# A helical minibinder for a Mycolicibacterium brisbanense regulator

The target is a putative transcriptional regulator from Mycolicibacterium brisbanense, and the sequence used may be a single domain of it. The site is a mostly helical surface, where aromatic and aliphatic side chains lie among arginines and other polar residues.

Target sequence: MSAYPGIVRAPIPDAGATLAAAMLPRVDELAQVLVDRIRDNIEVYRSDDVVPPDDLYTSCRTNLEFMIRHVAHEPWLDLDAPRQTGRRRAEQGVPLAMVQTAFRHSFACMWEMIVTEAARTDTGHRR

Starting binder: MKIYEDEEEVYEDLKEWLAEKKKKYRKKYGDDFTDAILDAMDFVMSDSLKYYFKEEKEILKKEK

The predicted pose of the binder on its target:
Amino acid sequence: MSAYPGIVRAPIPDAGATLAAAMLPRVDELAQVLVDRIRDNIEVYRSDDVVPPDDLYTSCRTNLEFMIRHVAHEPWLDLDAPRQTGRRRAEQGVPLAMVQTAFRHSFACMWEMIVTEAARTDTGHRR
Amino acid sequence: MKIYEDEEEVYEDLKEWLAEKKKKYRKKYGDDFTDAILDAMDFVMSDSLKYYFKEEKEILKKEK
């Protein structure tokens, strides 16, 4: 009988739109959680001289918003944002291994946020 | 600084990591939900890495 948490009865577009409606108003807050997760786990990101906090925040917020809107089938693609993140990390001298690690931590954190919101908002409603 | 010999190796590593996550999460959350999220993440990570490599090459050219 474990059928109902974050259920997903509905891996369907409606569930994504409901999820986006819950998460987008909080995107600034959630982006800061991503920033904190990255800085907590990766030493080079704790150095404000290498990656300024506003730079990291902008990357996290933009990527999070893109993911949320994509899941909701709201194709607002700012293709320039991921490109600028990659370019800036190279300019700032962040080692590639650390950039990859930051993305993997960010993904894990975003995943946790999404499934938590799905469980909270009961996105399992069918049309 | 350690630089991958082949950019394709980096992308293959990313794709393998994403494939592992798809396999794990599909069983728990369903295919459609999992795939939508991981496809978006694949795009963001792959495109960011692409431009990391472009900029890194430009930096190395300037330090000749």

The binder has 64 residues and two helices, the second supplying most of the interface. All structures and binding effects here are computational estimates that experiments have yet to confirm. Each round is compared with the parent sequence, the best design up to that point.

## The Phe66 edge and the polar rim

Round 1 makes the replacement F43I, which is predicted to improve binding. Both side chains rest against the target's Phe66, so the contacts do not explain the gain, though a compact, branched group may fit beside that ring more easily. Ile43 enters the parent sequence.

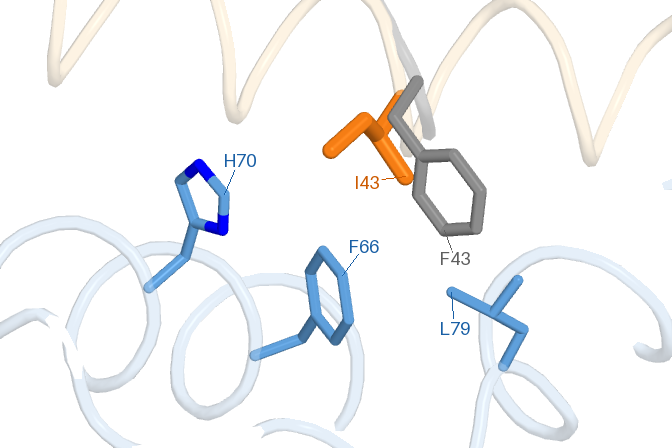
F43I near the target's Phe66, His70 and Leu79, with the old side chain gray, the new one orange and target residues blue. Throughout, dashed lines are the polar contacts of just the one model drawn; the discussion ignores those that don't recur across predictions.

With E55K in round 2, predicted binding is unchanged. Lysine lies along the target's Arg87, Ala90 and Glu91 as glutamate does. It removes a like-charge pairing with Glu91, but puts a positive charge near Arg87, which may offset the benefit. Glu55 stays.

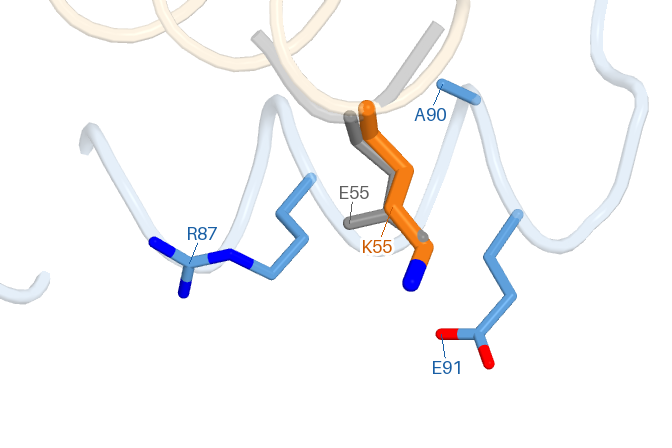
E55K beside the target's Arg87, Ala90 and Glu91.

Round 3 tries Y4E, and predicted binding holds level. The binder's Tyr4 touches the target's Leu96 and hydrogen-bonds to Gln100, whereas glutamate finds no stable partner. The salt bridge from binder Asp13 to target Arg104 also disappears, suggesting that these contacts are dispensable. Tyr4 is retained.

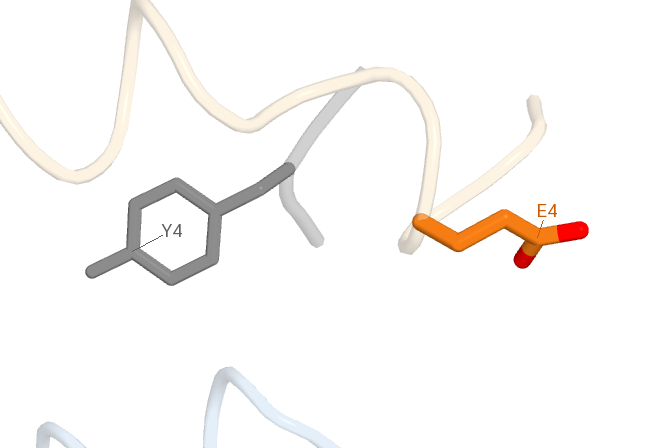
Y4E, with the old binder laid onto the new pose and no target residue close enough to draw.

L38Y and D47Y, paired in round 4, leave predicted binding about the same. Binder position 38 trades contact with the target's Phe107 for a glancing touch on Trp111. Tyr47 reaches the target's Leu79 and still meets Pro82, but gives up the salt bridge to Arg83. Gains and losses may cancel, and neither replacement is kept.

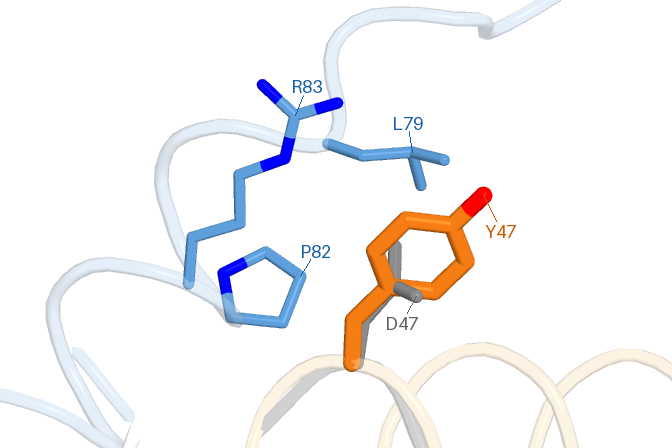
D47Y among the target's Leu79, Pro82 and Arg83.

In round 5, D47E with L49I is predicted to improve binding. Glutamate, one carbon longer than aspartate, reaches the target's Leu79 while preserving both the Pro82 contact and the Arg83 salt bridge. Ile49 meets the target's Gln100 just as leucine does. The added reach is a plausible cause, but the two effects are not separated. Both replacements carry forward.

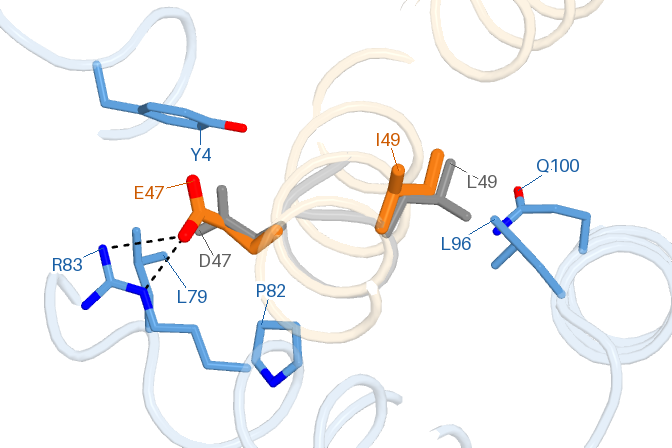
D47E and L49I with the target's Leu79, Pro82, Arg83, Leu96 and Gln100.

## The Leu96 pocket and the Trp111 patch

Y52N, in round 6, is predicted to impair binding. The binder's Tyr52 sits among the target's Gly86, Arg89, Ala90, Leu96 and Val99, and hydrogen-bonds to the backbone of Val94 and Leu96. Asparagine bonds to the Gly86 backbone instead and otherwise touches only Leu96, probably leaving the pocket underfilled. Tyr52 stays.

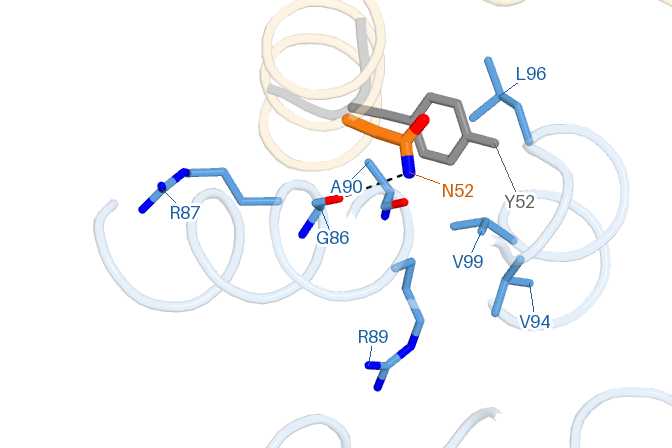
Y52N in the pocket lined by the target's Gly86, Arg89, Ala90, Val94, Leu96 and Val99.

Round 7 combines L38F and A40S, and predicted binding is reduced. Binder position 38 shifts from the target's Phe107 to Trp111. Ser40 keeps alanine's neighbors, the target's Met67 and His70, but adds a hydroxyl with no apparent hydrogen bond to the target. Either change could be responsible, and both are dropped.

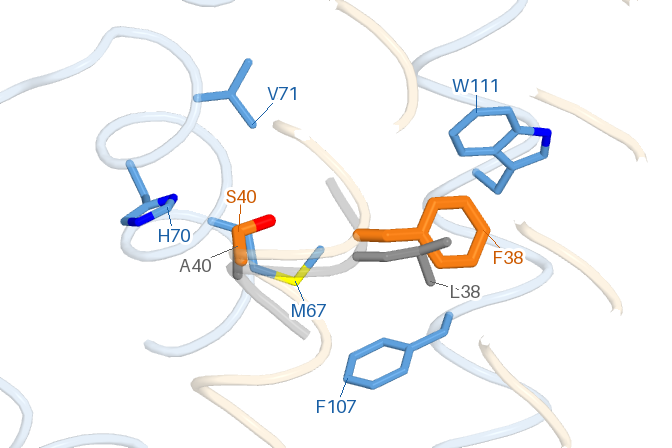
A40S and L38F near the target's Met67, His70, Phe107 and Trp111.

Predicted binding is also reduced when round 8 pairs T34D with L38F. Here Phe38 touches both Phe107 and Trp111 on the target. Asp34, however, loses threonine's contact with Trp111 and comes close to the target's Asp14, where repulsion is likely. Phe38 is never tested alone, so its share is uncertain. Neither replacement is adopted.

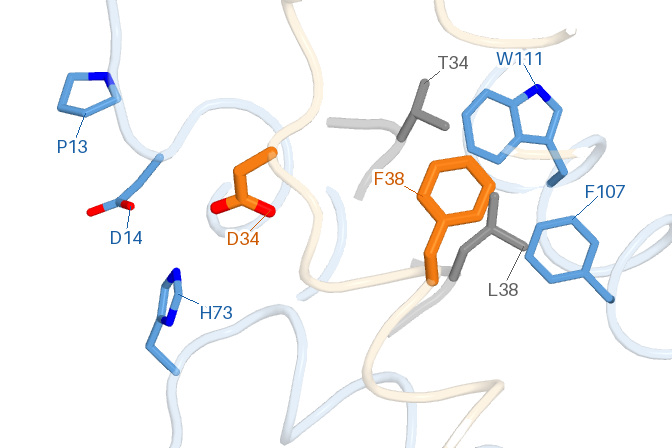
T34D and L38F near the target's Asp14, Phe107 and Trp111, with the old binder laid onto the new pose.

For Y29R with S48A in round 9, predicted binding is essentially unchanged. Arg29 still lies against the target's Trp111 but loses Val115. Ala48 keeps contact with the target's Phe103 while giving up serine's hydrogen bond to the Pro82 backbone. The pair appears tolerated, but the parent sequence stands.

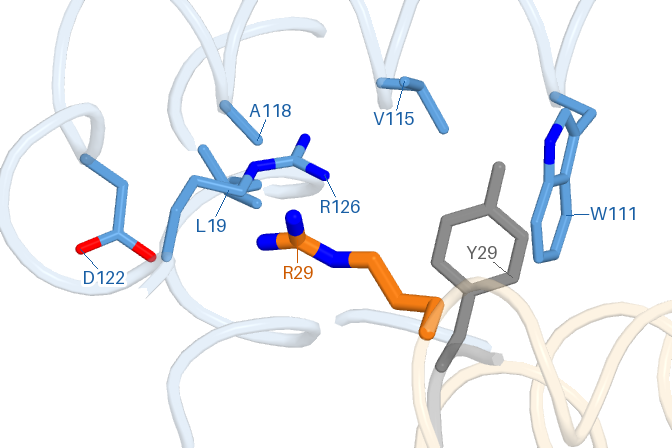
Y29R near the target's Trp111, Val115 and Asp122.

Round 10 tests Y29F, with no appreciable change in predicted binding. Phenylalanine covers the target's Trp111 and Val115 as tyrosine does, implying that the hydroxyl adds little. Tyr29 remains.

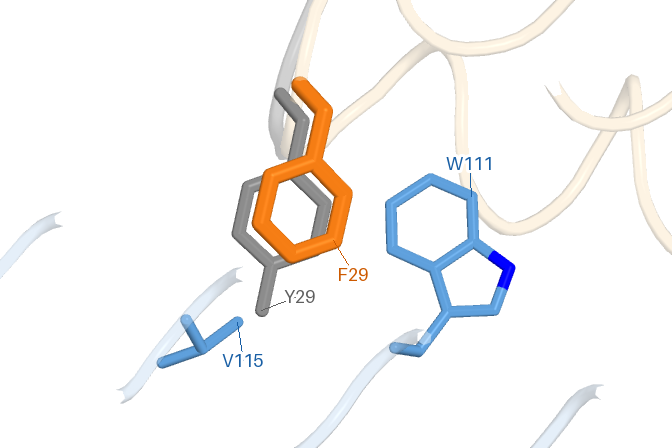
Y29F against the target's Trp111 and Val115.

In round 11, Y52L with E55D is predicted to impair binding severely. Leu52 keeps much of the nonpolar contact, but loses the target's Gly86 and cannot make tyrosine's hydrogen bonds to the Val94 and Leu96 backbone. The shorter Asp55 retains only the target's Arg87, letting go of Ala90 and Glu91. Round 6 makes the lost tyrosine a likely cause, although Asp55 may contribute. Both are discarded.

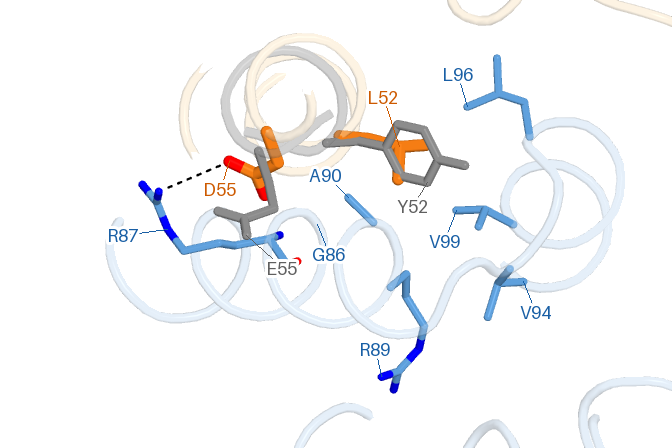
Y52L and E55D near the target's Gly86, Arg87, Ala90, Val94 and Leu96.

Y29L alone, in round 12, reduces predicted binding. Leucine still touches the target's Trp111 and Val115, while binder residues Lys21, Tyr25 and Leu38 come away from the target's Phe107. Tyrosine, phenylalanine and arginine all offer a longer side chain with a flat end, which may seat this region better. Leu29 is not kept.

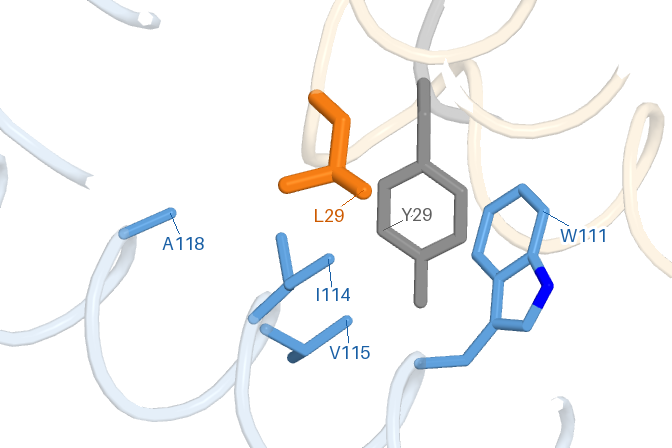
Y29L beside the target's Trp111, Ile114 and Val115.

## The Phe107 face and its flanks

Round 13 introduces W17E and F53W, which together are predicted to impair binding. Glu17 forms a salt bridge with the target's Arg104 but abandons tryptophan's contact with Phe107. Trp53 meets the target's Leu96 as phenylalanine does. The salt bridge may be a poor exchange for aromatic contact, though the bulkier Trp53 could also matter. The parent sequence stays as it is.

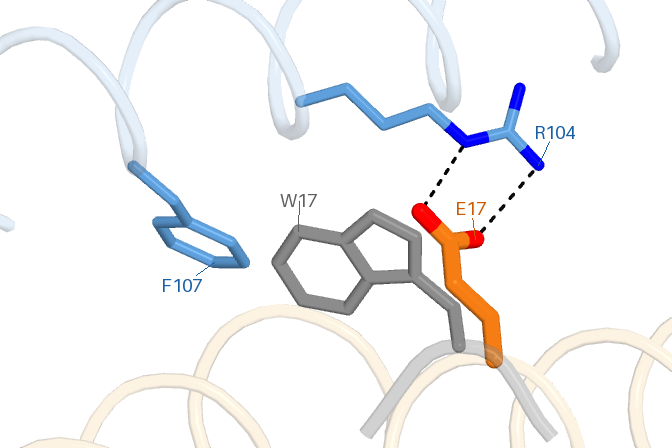
W17E with the target's Arg104 and Phe107.

When Y29L is combined with D42L in round 14, predicted binding is reduced. Leu29 now touches the target's Ile114 as well as Trp111 and Val115, while binder position 42 has no lasting target contact in either form. Since Y29L alone is unfavorable, it probably accounts for the decline. Neither is retained.

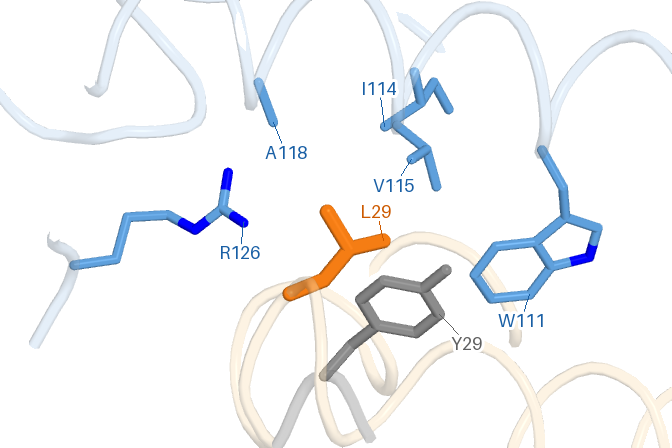
Y29L near the target's Trp111, Ile114, Val115 and Ala118.

A36E leaves predicted binding unchanged in round 15. The binder's alanine touches the target's Val71, whereas glutamate reaches His73 and hydrogen-bonds to it. A polar contact seems to replace a nonpolar one at about equal value, and Ala36 stays.

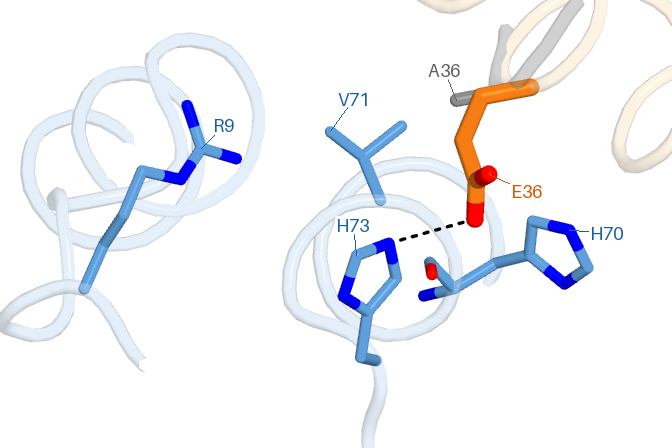
A36E near the target's His70, Val71 and His73.

Round 16 brings I3D and M41A, a pair predicted to improve binding. The binder's Ile3 has no persistent target contact, but Asp3 touches the target's Pro95 and hydrogen-bonds to the backbone of Leu96 and Ala97. Aspartate is well suited to such bonds at the start of a helix. Ala41 keeps the target's Phe107 while losing Met67 and Phe103, and binder Ser48 switches its hydrogen bond from the target's Pro82 backbone to Gln100. New anchoring, a closer fit or both could explain the gain. Both replacements are kept.

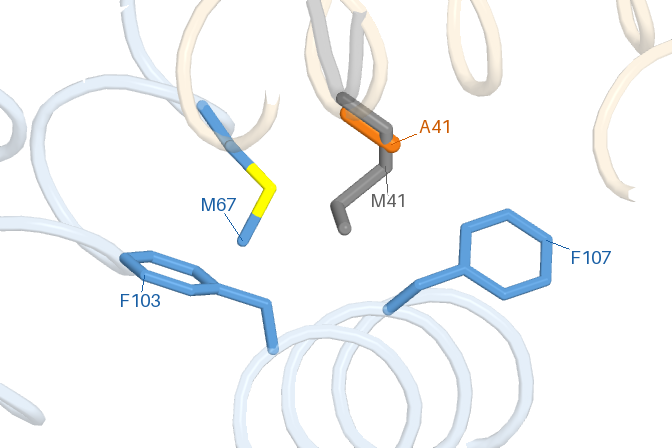
M41A near the target's Met67, Phe103 and Phe107.

## What the target favors

The best design carries I3D, M41A, F43I, D47E and L49I. Its predicted binding is far better than that of the starting binder, and its interface is modelled with confidence.

Final binder: MKDYEDEEEVYEDLKEWLAEKKKKYRKKYGDDFTDAILDAADIVMSESIKYYFKEEKEILKKEK

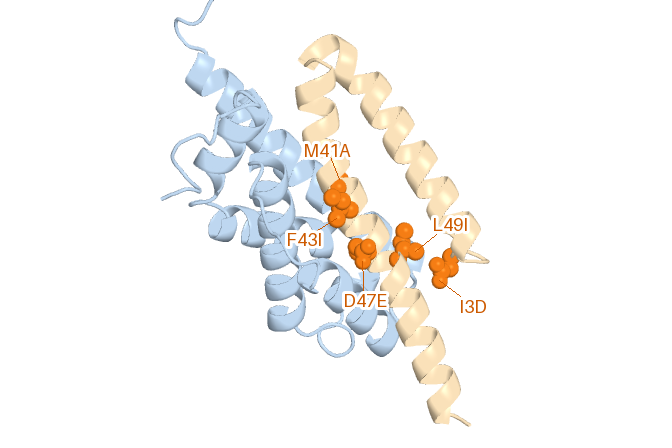
The final complex, with the target pale blue, the binder pale orange and side chains that differ from the start as orange spheres.

The predictions favor tyrosine at binder position 52, where it fills the pocket by the target's Leu96 and bonds to the backbone. They favor an aromatic ring at position 29 against the target's Trp111, although arginine is tolerated alongside Ala48, and isoleucine over phenylalanine at 43. Binder residues Tyr25, Phe33, Ile37, Val44 and Met45 complete the modelled hydrophobic surface but are untested.

Paired replacements lend more tentative support to binder Asp3 by the target's Leu96 backbone, Glu47 by its Arg83, a small residue at 41, isoleucine at 49 and retention of Trp17 over the target's Phe107. Binder positions 4, 36 and 55 accept the single replacements tried without predicted gain.

The predictions disfavor asparagine at binder position 52 and leucine at 29. On evidence from pairs only, they also caution against Leu52 with Asp55, Glu17 with Trp53, and Phe38 with either Ser40 or Asp34, the last of which places an acid beside the target's Asp14.